# Swapping side chains in a minibinder for ABCG3

The target is ABC transporter G family member 3 (ABCG3) from Arabidopsis thaliana.

Target sequence: IAWKDLTVTMKGKRKYSDKVVKSSNGYAFPGTMTVIMGPAKSGKSTLLRALAGRLPPSAKMYGEVFVNGSKSHMPYGSYGFVERETQLIGSLTVREFLYYSALLQLPGFLFQKRSVVEDAIQAMSLSDYANKLIGGHCYMKGLRSGERRRVSIARELVMRPHILFIDEPLYHLDSVSALLMMVTLKKLASMGCTLVFTIYQSSTEVFGLFDRICLLSNGNTLFFGETLACLQHFSNAGFPCPI

Starting binder sequence: SPEDLQRLAEKIIELTREVFLALLLAKQGDPETALRKIEDLERKLQELEDEIGKYSPEEAKRLQDEVEKLREWLEYIRKLIEFLLRE

Predicted complex (target, then binder):
Amino acid sequence: IAWKDLTVTMKGKRKYSDKVVKSSNGYAFPGTMTVIMGPAKSGKSTLLRALAGRLPPSAKMYGEVFVNGSKSHMPYGSYGFVERETQLIGSLTVREFLYYSALLQLPGFLFQKRSVVEDAIQAMSLSDYANKLIGGHCYMKGLRSGERRRVSIARELVMRPHILFIDEPLYHLDSVSALLMMVTLKKLASMGCTLVFTIYQSSTEVFGLFDRICLLSNGNTLFFGETLACLQHFSNAGFPCPI
Amino acid sequence: SPEDLQRLAEKIIELTREVFLALLLAKQGDPETALRKIEDLERKLQELEDEIGKYSPEEAKRLQDEVEKLREWLEYIRKLIEFLLRE
Repeated sequence: IAWKDLTVTMKGKRKYSDKVVKSSNGYAFPGTMTVIMGPAKSGKSTLLRALAGRLPPSAKMYGEVFVNGSKSHMPYGSYGFVERETQLIGSLTVREFLYYSALLQLPGFLFQKRSVVEDAIQAMSLSDYANKLIGGHCYMKGLRSGERRRVSIARELVMRPHILFIDEPLYHLDSVSALLMMVTLKKLASMGCTLVFTIYQSSTEVFGLFDRICLLSNGNTLFFGETLACLQHFSNAGFPCPI
Repeated sequence: SPEDLQRLAEKIIELTREVFLALLLAKQGDPETALRKIEDLERKLQELEDEIGKYSPEEAKRLQDEVEKLREWLEYIRKLIEFLLRE
């Protein structure tokens, strides 16, 4: 996926159009992890949604988005989008939740749904939790936040997306769970899924796992390129990366 | 009693599974039987909600929240089954 001169405006309070993303350029190669980093209100979630074709009605997009070299919107069903917070069904096991999610989303017959579910379980390192209740309510002990986050991503994997957009995969995760999440996502990308996701901050260990970085601040792209080039760019400018 | 609340929680879990089994039945080509199962489950859910209502709001809040979530799924799945029946 690639984007060129991408600008997103939002309606302001008094009919003013605020530019939330300002002339951004970038790309994500197949099977890689491309990260959009920035503080709150940097435009990172807006850029993510623009790339996924998930902008709210109050937003307008200018510029171009290319998928595999073609000018095209993202066809529904060809990509996955994982919201920052996903509602799970605590009364189902992990396997049941993924199975019924596949049943609701996929056209076709049931004979394909079990393999998709088992693939998603394995891809997100959920094998030990597959027969456990998701829980969290009903006086039932449930999965911890790291496992719940991996379930929310696995839910989107049942559609077998070529590109997966994830809004804040590390949201509310401790450092150990965050590292496990990133290692898991790196492995998922190496198996052919293209990942584009947003991150507020990352540790040095997590930062080293990214293939490409898009740094945003106040809607402006401060840097886009490979991880090593990012470190050198800011070191040469006298601003060491805060990672 | 904590045992009574745990028993009610287990009933919510069982009803949830039955609702999704009805969805599966409808998708397998028997939406008429699935709809009758959904109607029975709606009655069971109402009875369960009434039983939960005998406890204080603080004791029952988590259970009431789960019943509301399950009711939303029942309504959604009922509409899906009704759509399949029109086909």

All structures and binding outcomes here are computed predictions, untested by experiment.

## Round 1: L21R and E59L

Do L21R and E59L make this a better binder?

Prediction: No, it is about the same, and the starting design remains the current lead.

Position 21, in the binder's helix 1, only grazes target Y100 as either leucine or arginine. In helix 3, E59L removes a backbone hydrogen bond to target Y139, and elsewhere binder T16 loses contact with target L92. These losses bring no clear net cost.

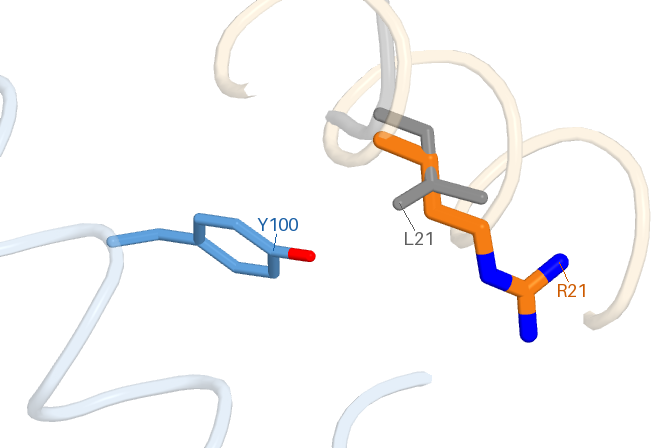
L21R beside target Y100, with the old side chain gray, the new one orange and the target blue. Each close-up shows one of several predicted models, with close polar atoms joined by dashes; the discussion ignores those that don't recur across predictions.

## Round 2: L21R and E72D

If I introduce L21R with E72D, does binding go down?

Prediction: No, it goes up slightly, and this becomes the current lead.

Binder R21 again skims target Y100, and binder T16 again leaves target L92. E72D shortens an acidic side chain in helix 3 that has no lasting target contact in either form. The contacts do not explain the small gain.

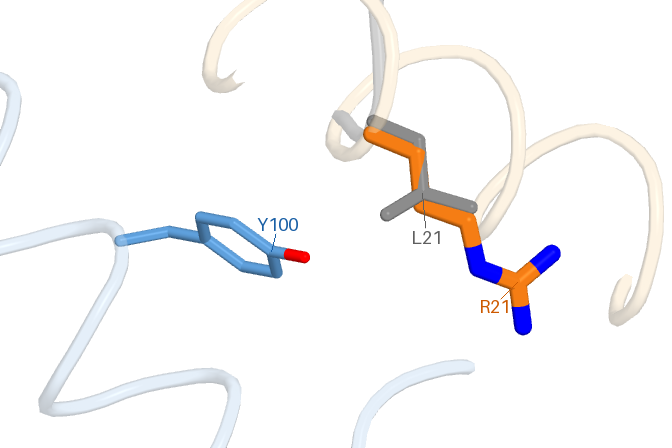
L21R beside target Y100.

## Round 3: V19I, V67I and D72E

Does the variant with V19I, V67I and D72E hold the target more tightly?

Prediction: Seemingly not; its grip stays similar, so the current lead stands.

Each swap adds a carbon in helix 1 or 3, at a position that does not engage the target before or after. Elsewhere, binder I12, K27 and R62 gain contacts with target C138, P107 and Y139, respectively, while binder L5 and Q28 part from target Y139 and L110. The gains and losses may cancel.

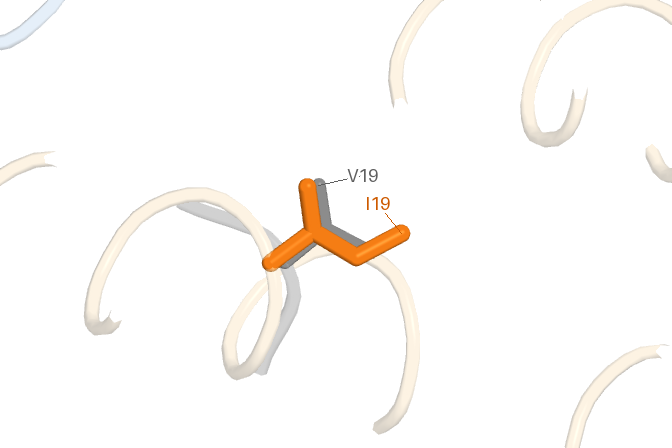
V19I, with no target residue near enough to show.

## Round 4: D72E and Y76L

If we make D72E and Y76L, do we lose affinity?

Prediction: Yes, affinity falls, and neither swap is kept.

Binder Y76, in helix 3, brushes target L104, whereas the shorter leucine makes no consistent contact. The ring may help cover this hydrophobic spot. However, D72E also reverses a round 2 swap and, though it stays off the target, could share the blame.

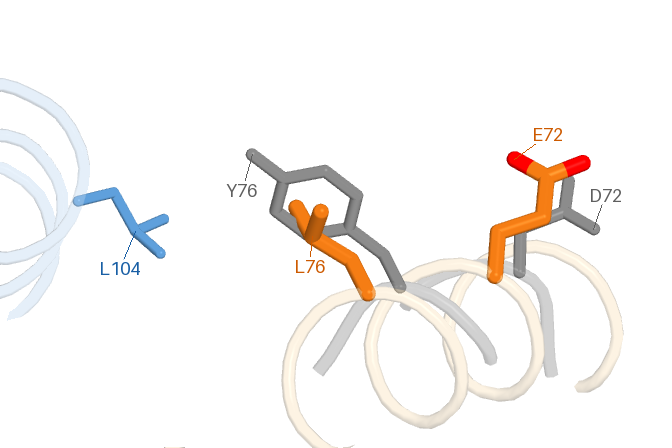
Y76L and D72E, with target L104.

## Round 5: D72E and L80F

True or false: D72E with L80F strengthens binding.

Prediction: False; binding gets weaker, and the current lead stays.

Binder L80, a turn beyond Y76, also lies at the edge of target L104. Phenylalanine is larger yet loses that light touch, perhaps because its rigid ring fits the space poorly. D72E again adds no contact, and the effects of the swaps cannot be separated.

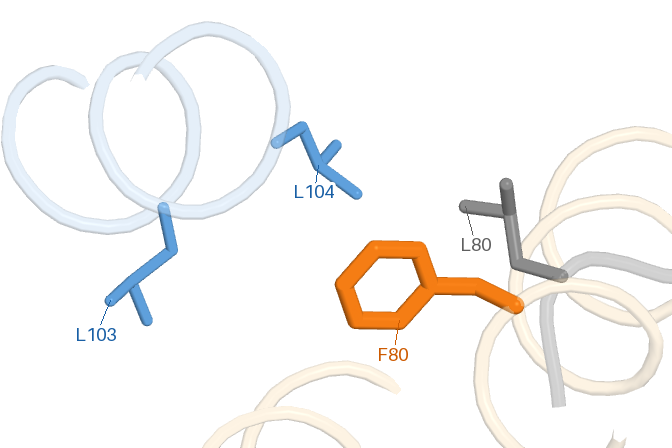
L80F, with target L103 and L104.

## Round 6: Q28M and D72E

Do Q28M and D72E make this a better binder?

Prediction: No, a slightly worse one, so both are dropped.

Binder Q28, in helix 1, rests against target L110. Methionine might seem a natural partner for leucine, but it fails to hold that contact. The small decline could reflect this loss or D72E, which remains off the interface.

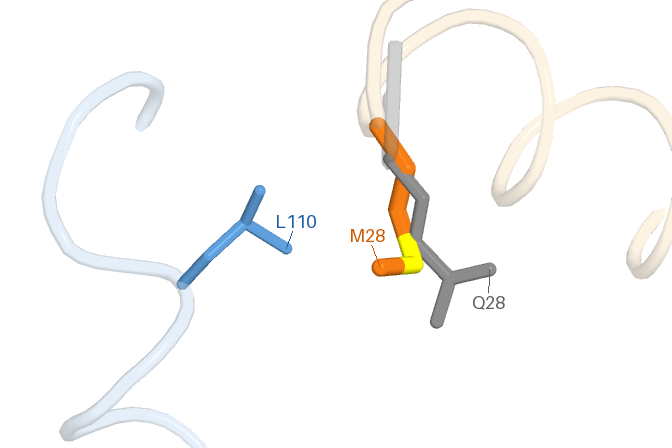
Q28M beside target L110.

## Round 7: D72E and Y76W

If I introduce D72E and Y76W, does binding go down?

Prediction: Yes, it drops, and the current lead is unchanged.

Tryptophan settles against target L104, which the tyrosine only brushed, while binder position 72 still makes no contact. Fuller hydrophobic contact would usually help, so the contacts do not explain the drop. The bulkier ring, D72E or both may carry a cost.

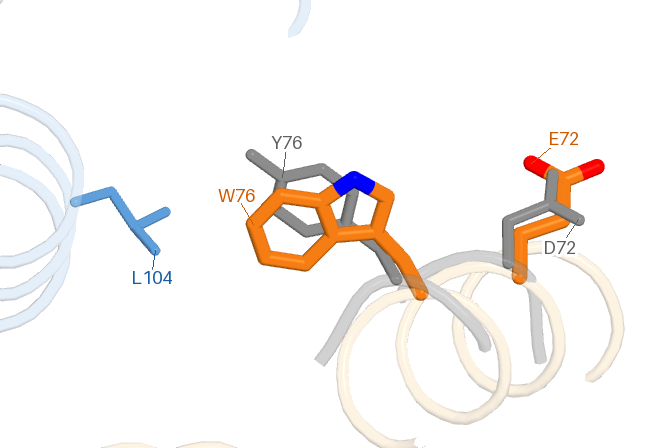
Y76W and D72E, with target L104.

## Round 8: Q46E, R62Y and Q64R

Does the variant with Q46E, R62Y and Q64R hold the target more tightly?

Prediction: Seemingly yes, and all three swaps join the current lead.

In helix 3, binder R62 touches target C138, while tyrosine spreads across H137, C138 and Y139 of that target loop. Binder Q6 now meets target Y139 and hydrogen-bonds to its backbone, and binder I12 reaches target M140, although binder L63 leaves target C138.

Binder positions 46, in helix 2, and 64, in helix 3, stay clear of the target. Broader coverage of the loop plausibly explains the gain, but no swap is tested alone.

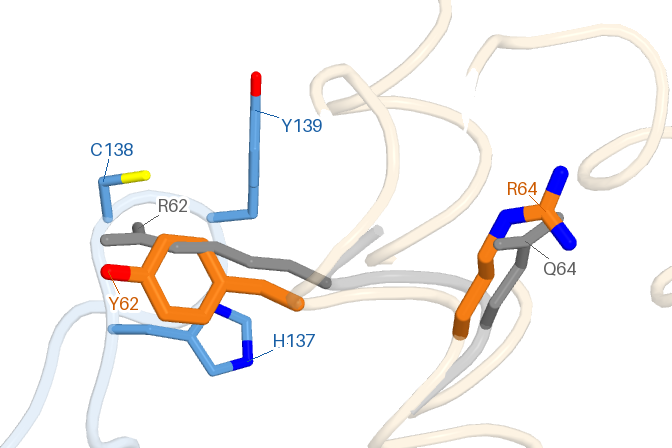
R62Y and Q64R, with target H137, C138 and Y139.

## Round 9: L24Y

If we make L24Y, do we lose affinity?

Prediction: No, affinity stays about level, and the current lead keeps L24.

In helix 1, tyrosine preserves the leucine's contact with target Y99 and adds target L103. Binder Q28 shifts from target L110 to F111. The site appears to have room for a ring without rewarding it.

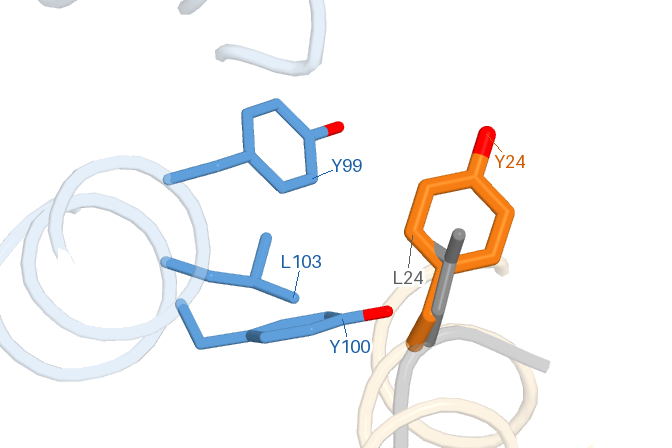
L24Y, with target Y99, Y100 and L103.

## Round 10: R64Q, D65E and F83E

True or false: R64Q, D65E and F83E together strengthen binding.

Prediction: False; binding is essentially unchanged, and none is carried forward.

These helix 3 positions have no persistent target contact before or after. That may be why even trading a hydrophobic ring for a charged side chain makes little difference here.

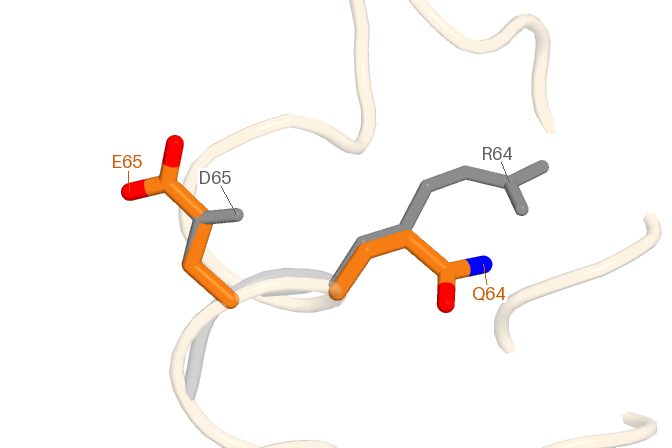
R64Q and D65E, with no target residue near enough to show.

## Round 11: Y62L and D72E

Do Y62L and D72E make this a better binder?

Prediction: No, it is much the same, so the current lead stands.

Leucine at binder position 62 keeps the tyrosine's contacts with target H137 and Y139 but gives up C138. Binder position 72 stays off the target. A level result for a pair can mean either that both swaps are neutral or that they offset each other.

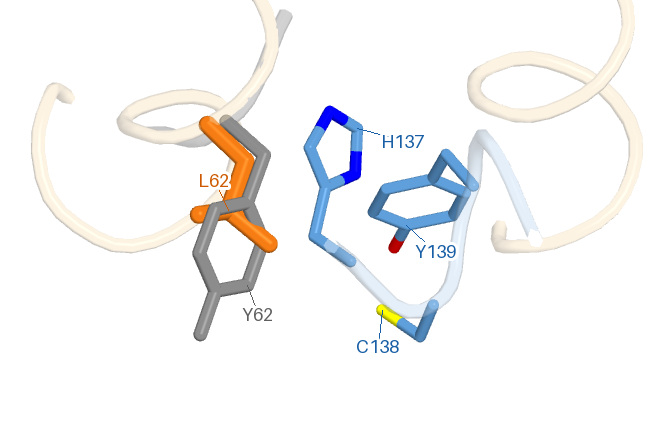
Y62L, with target H137, C138 and Y139.

## Round 12: Y62L

If I introduce Y62L alone, does binding go down?

Prediction: No, it goes up, and this becomes the current lead.

Leucine again lies against target H137 and Y139 and releases C138. A compact nonpolar side chain may suit these rings better than tyrosine does, despite reaching less of the loop.

This variant differs from round 11 only in keeping binder D72, so aspartate is favored over glutamate here, for reasons the contacts do not reveal. D72E may therefore have weighed on rounds 3 to 7 too.

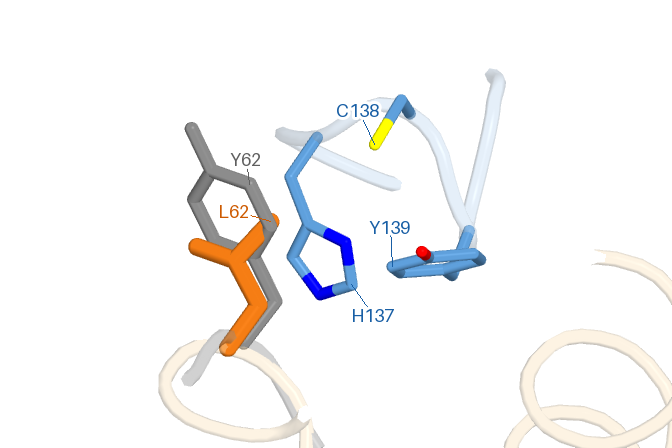
Y62L beside target H137, C138 and Y139.

## Round 13: I12T

Does the I12T variant hold the target more tightly?

Prediction: Seemingly not; its grip loosens, and I12 stays.

In helix 1, threonine still touches target M140, but it is smaller and more polar than isoleucine, probably a poorer match for methionine. Binder Q6 and L63 also stop nestling against target Y139. A new backbone hydrogen bond between binder E59 and target Y139 apparently does not compensate.

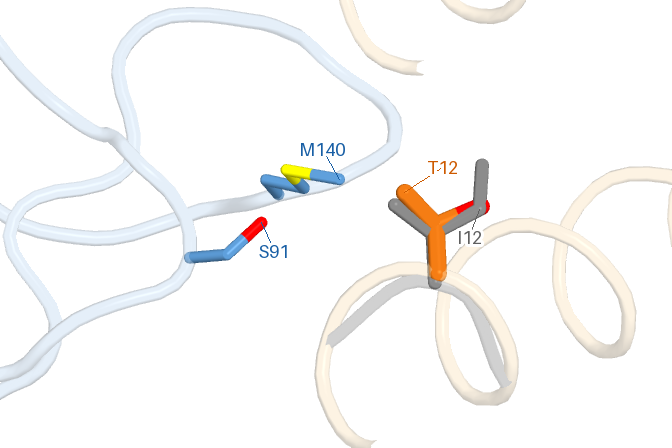
I12T, with target S91 and M140.

## Round 14: L23W and K69L

If we make L23W and K69L, do we lose affinity?

Prediction: Yes, affinity falls steeply, and both swaps are discarded.

In the current lead, L23 of helix 1 sits against target L103 and L104, and K69 of helix 3 just reaches target Q87. The variant cannot be placed reliably on the target, so its contacts are unknown. Tryptophan may be too large for this leucine patch, but losing the charged lysine could also matter.

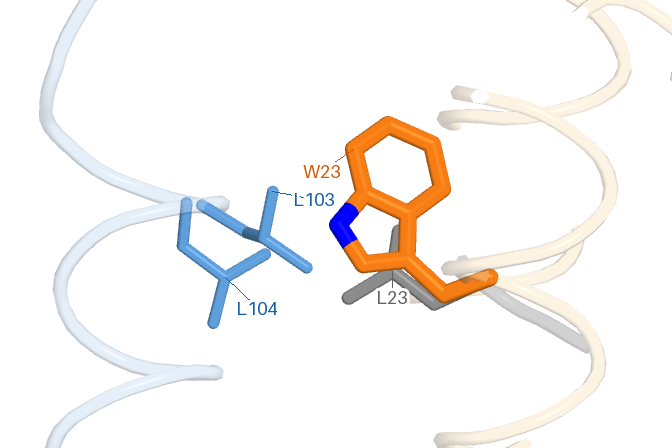
L23W, with target L103 and L104.

## The design with L21R, Q46E, R62L, Q64R and E72D

The best design overall comes from round 12. It is predicted to bind far better than the starting design, with moderate confidence in the modelled interface.

Final binder sequence: SPEDLQRLAEKIIELTREVFRALLLAKQGDPETALRKIEDLERKLEELEDEIGKYSPEEAKLLRDEVEKLRDWLEYIRKLIEFLLRE

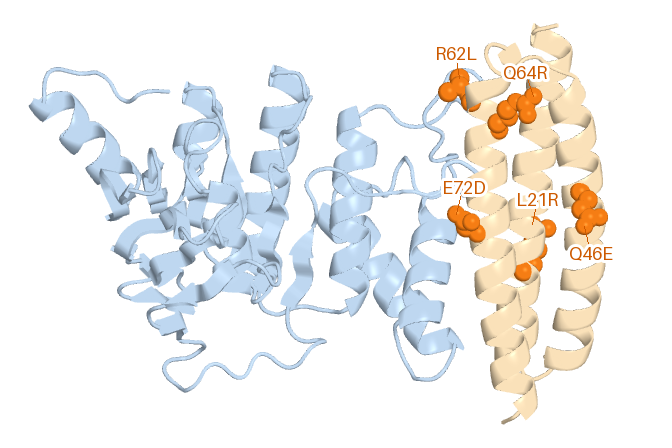
The final complex, with the target pale blue, the binder pale orange and side chains that differ from the start as orange spheres.

## What ABCG3 wants from a binder

The predictions favor a largely hydrophobic face on binder helices 1 and 3. At the target loop from H137 to M140, they prefer medium-sized nonpolar side chains: leucine over tyrosine at binder position 62, and isoleucine over threonine at 12. Nonpolar binder L5, A9, I13 and L63 also line this loop, while binder Q6 and E66 hydrogen-bond to the target's Y139 backbone and H137, respectively.

Further along, the binder's aromatic F20 covers target I89, L92 and Y100, and its W73 covers target I89 and L104. Binder L23 meets target L103 and L104, and binder R17 forms a salt bridge with target E96. None of these is varied alone, so their roles are inferred from the model. Binder position 24 accepts leucine or tyrosine.

The predictions also favor keeping binder D72, although it lies off the interface. They disfavor threonine at 12 and, most strongly, L23W with K69L. Y76L, Y76W, L80F and, more mildly, Q28M deserve caution, though each is tested only alongside D72E.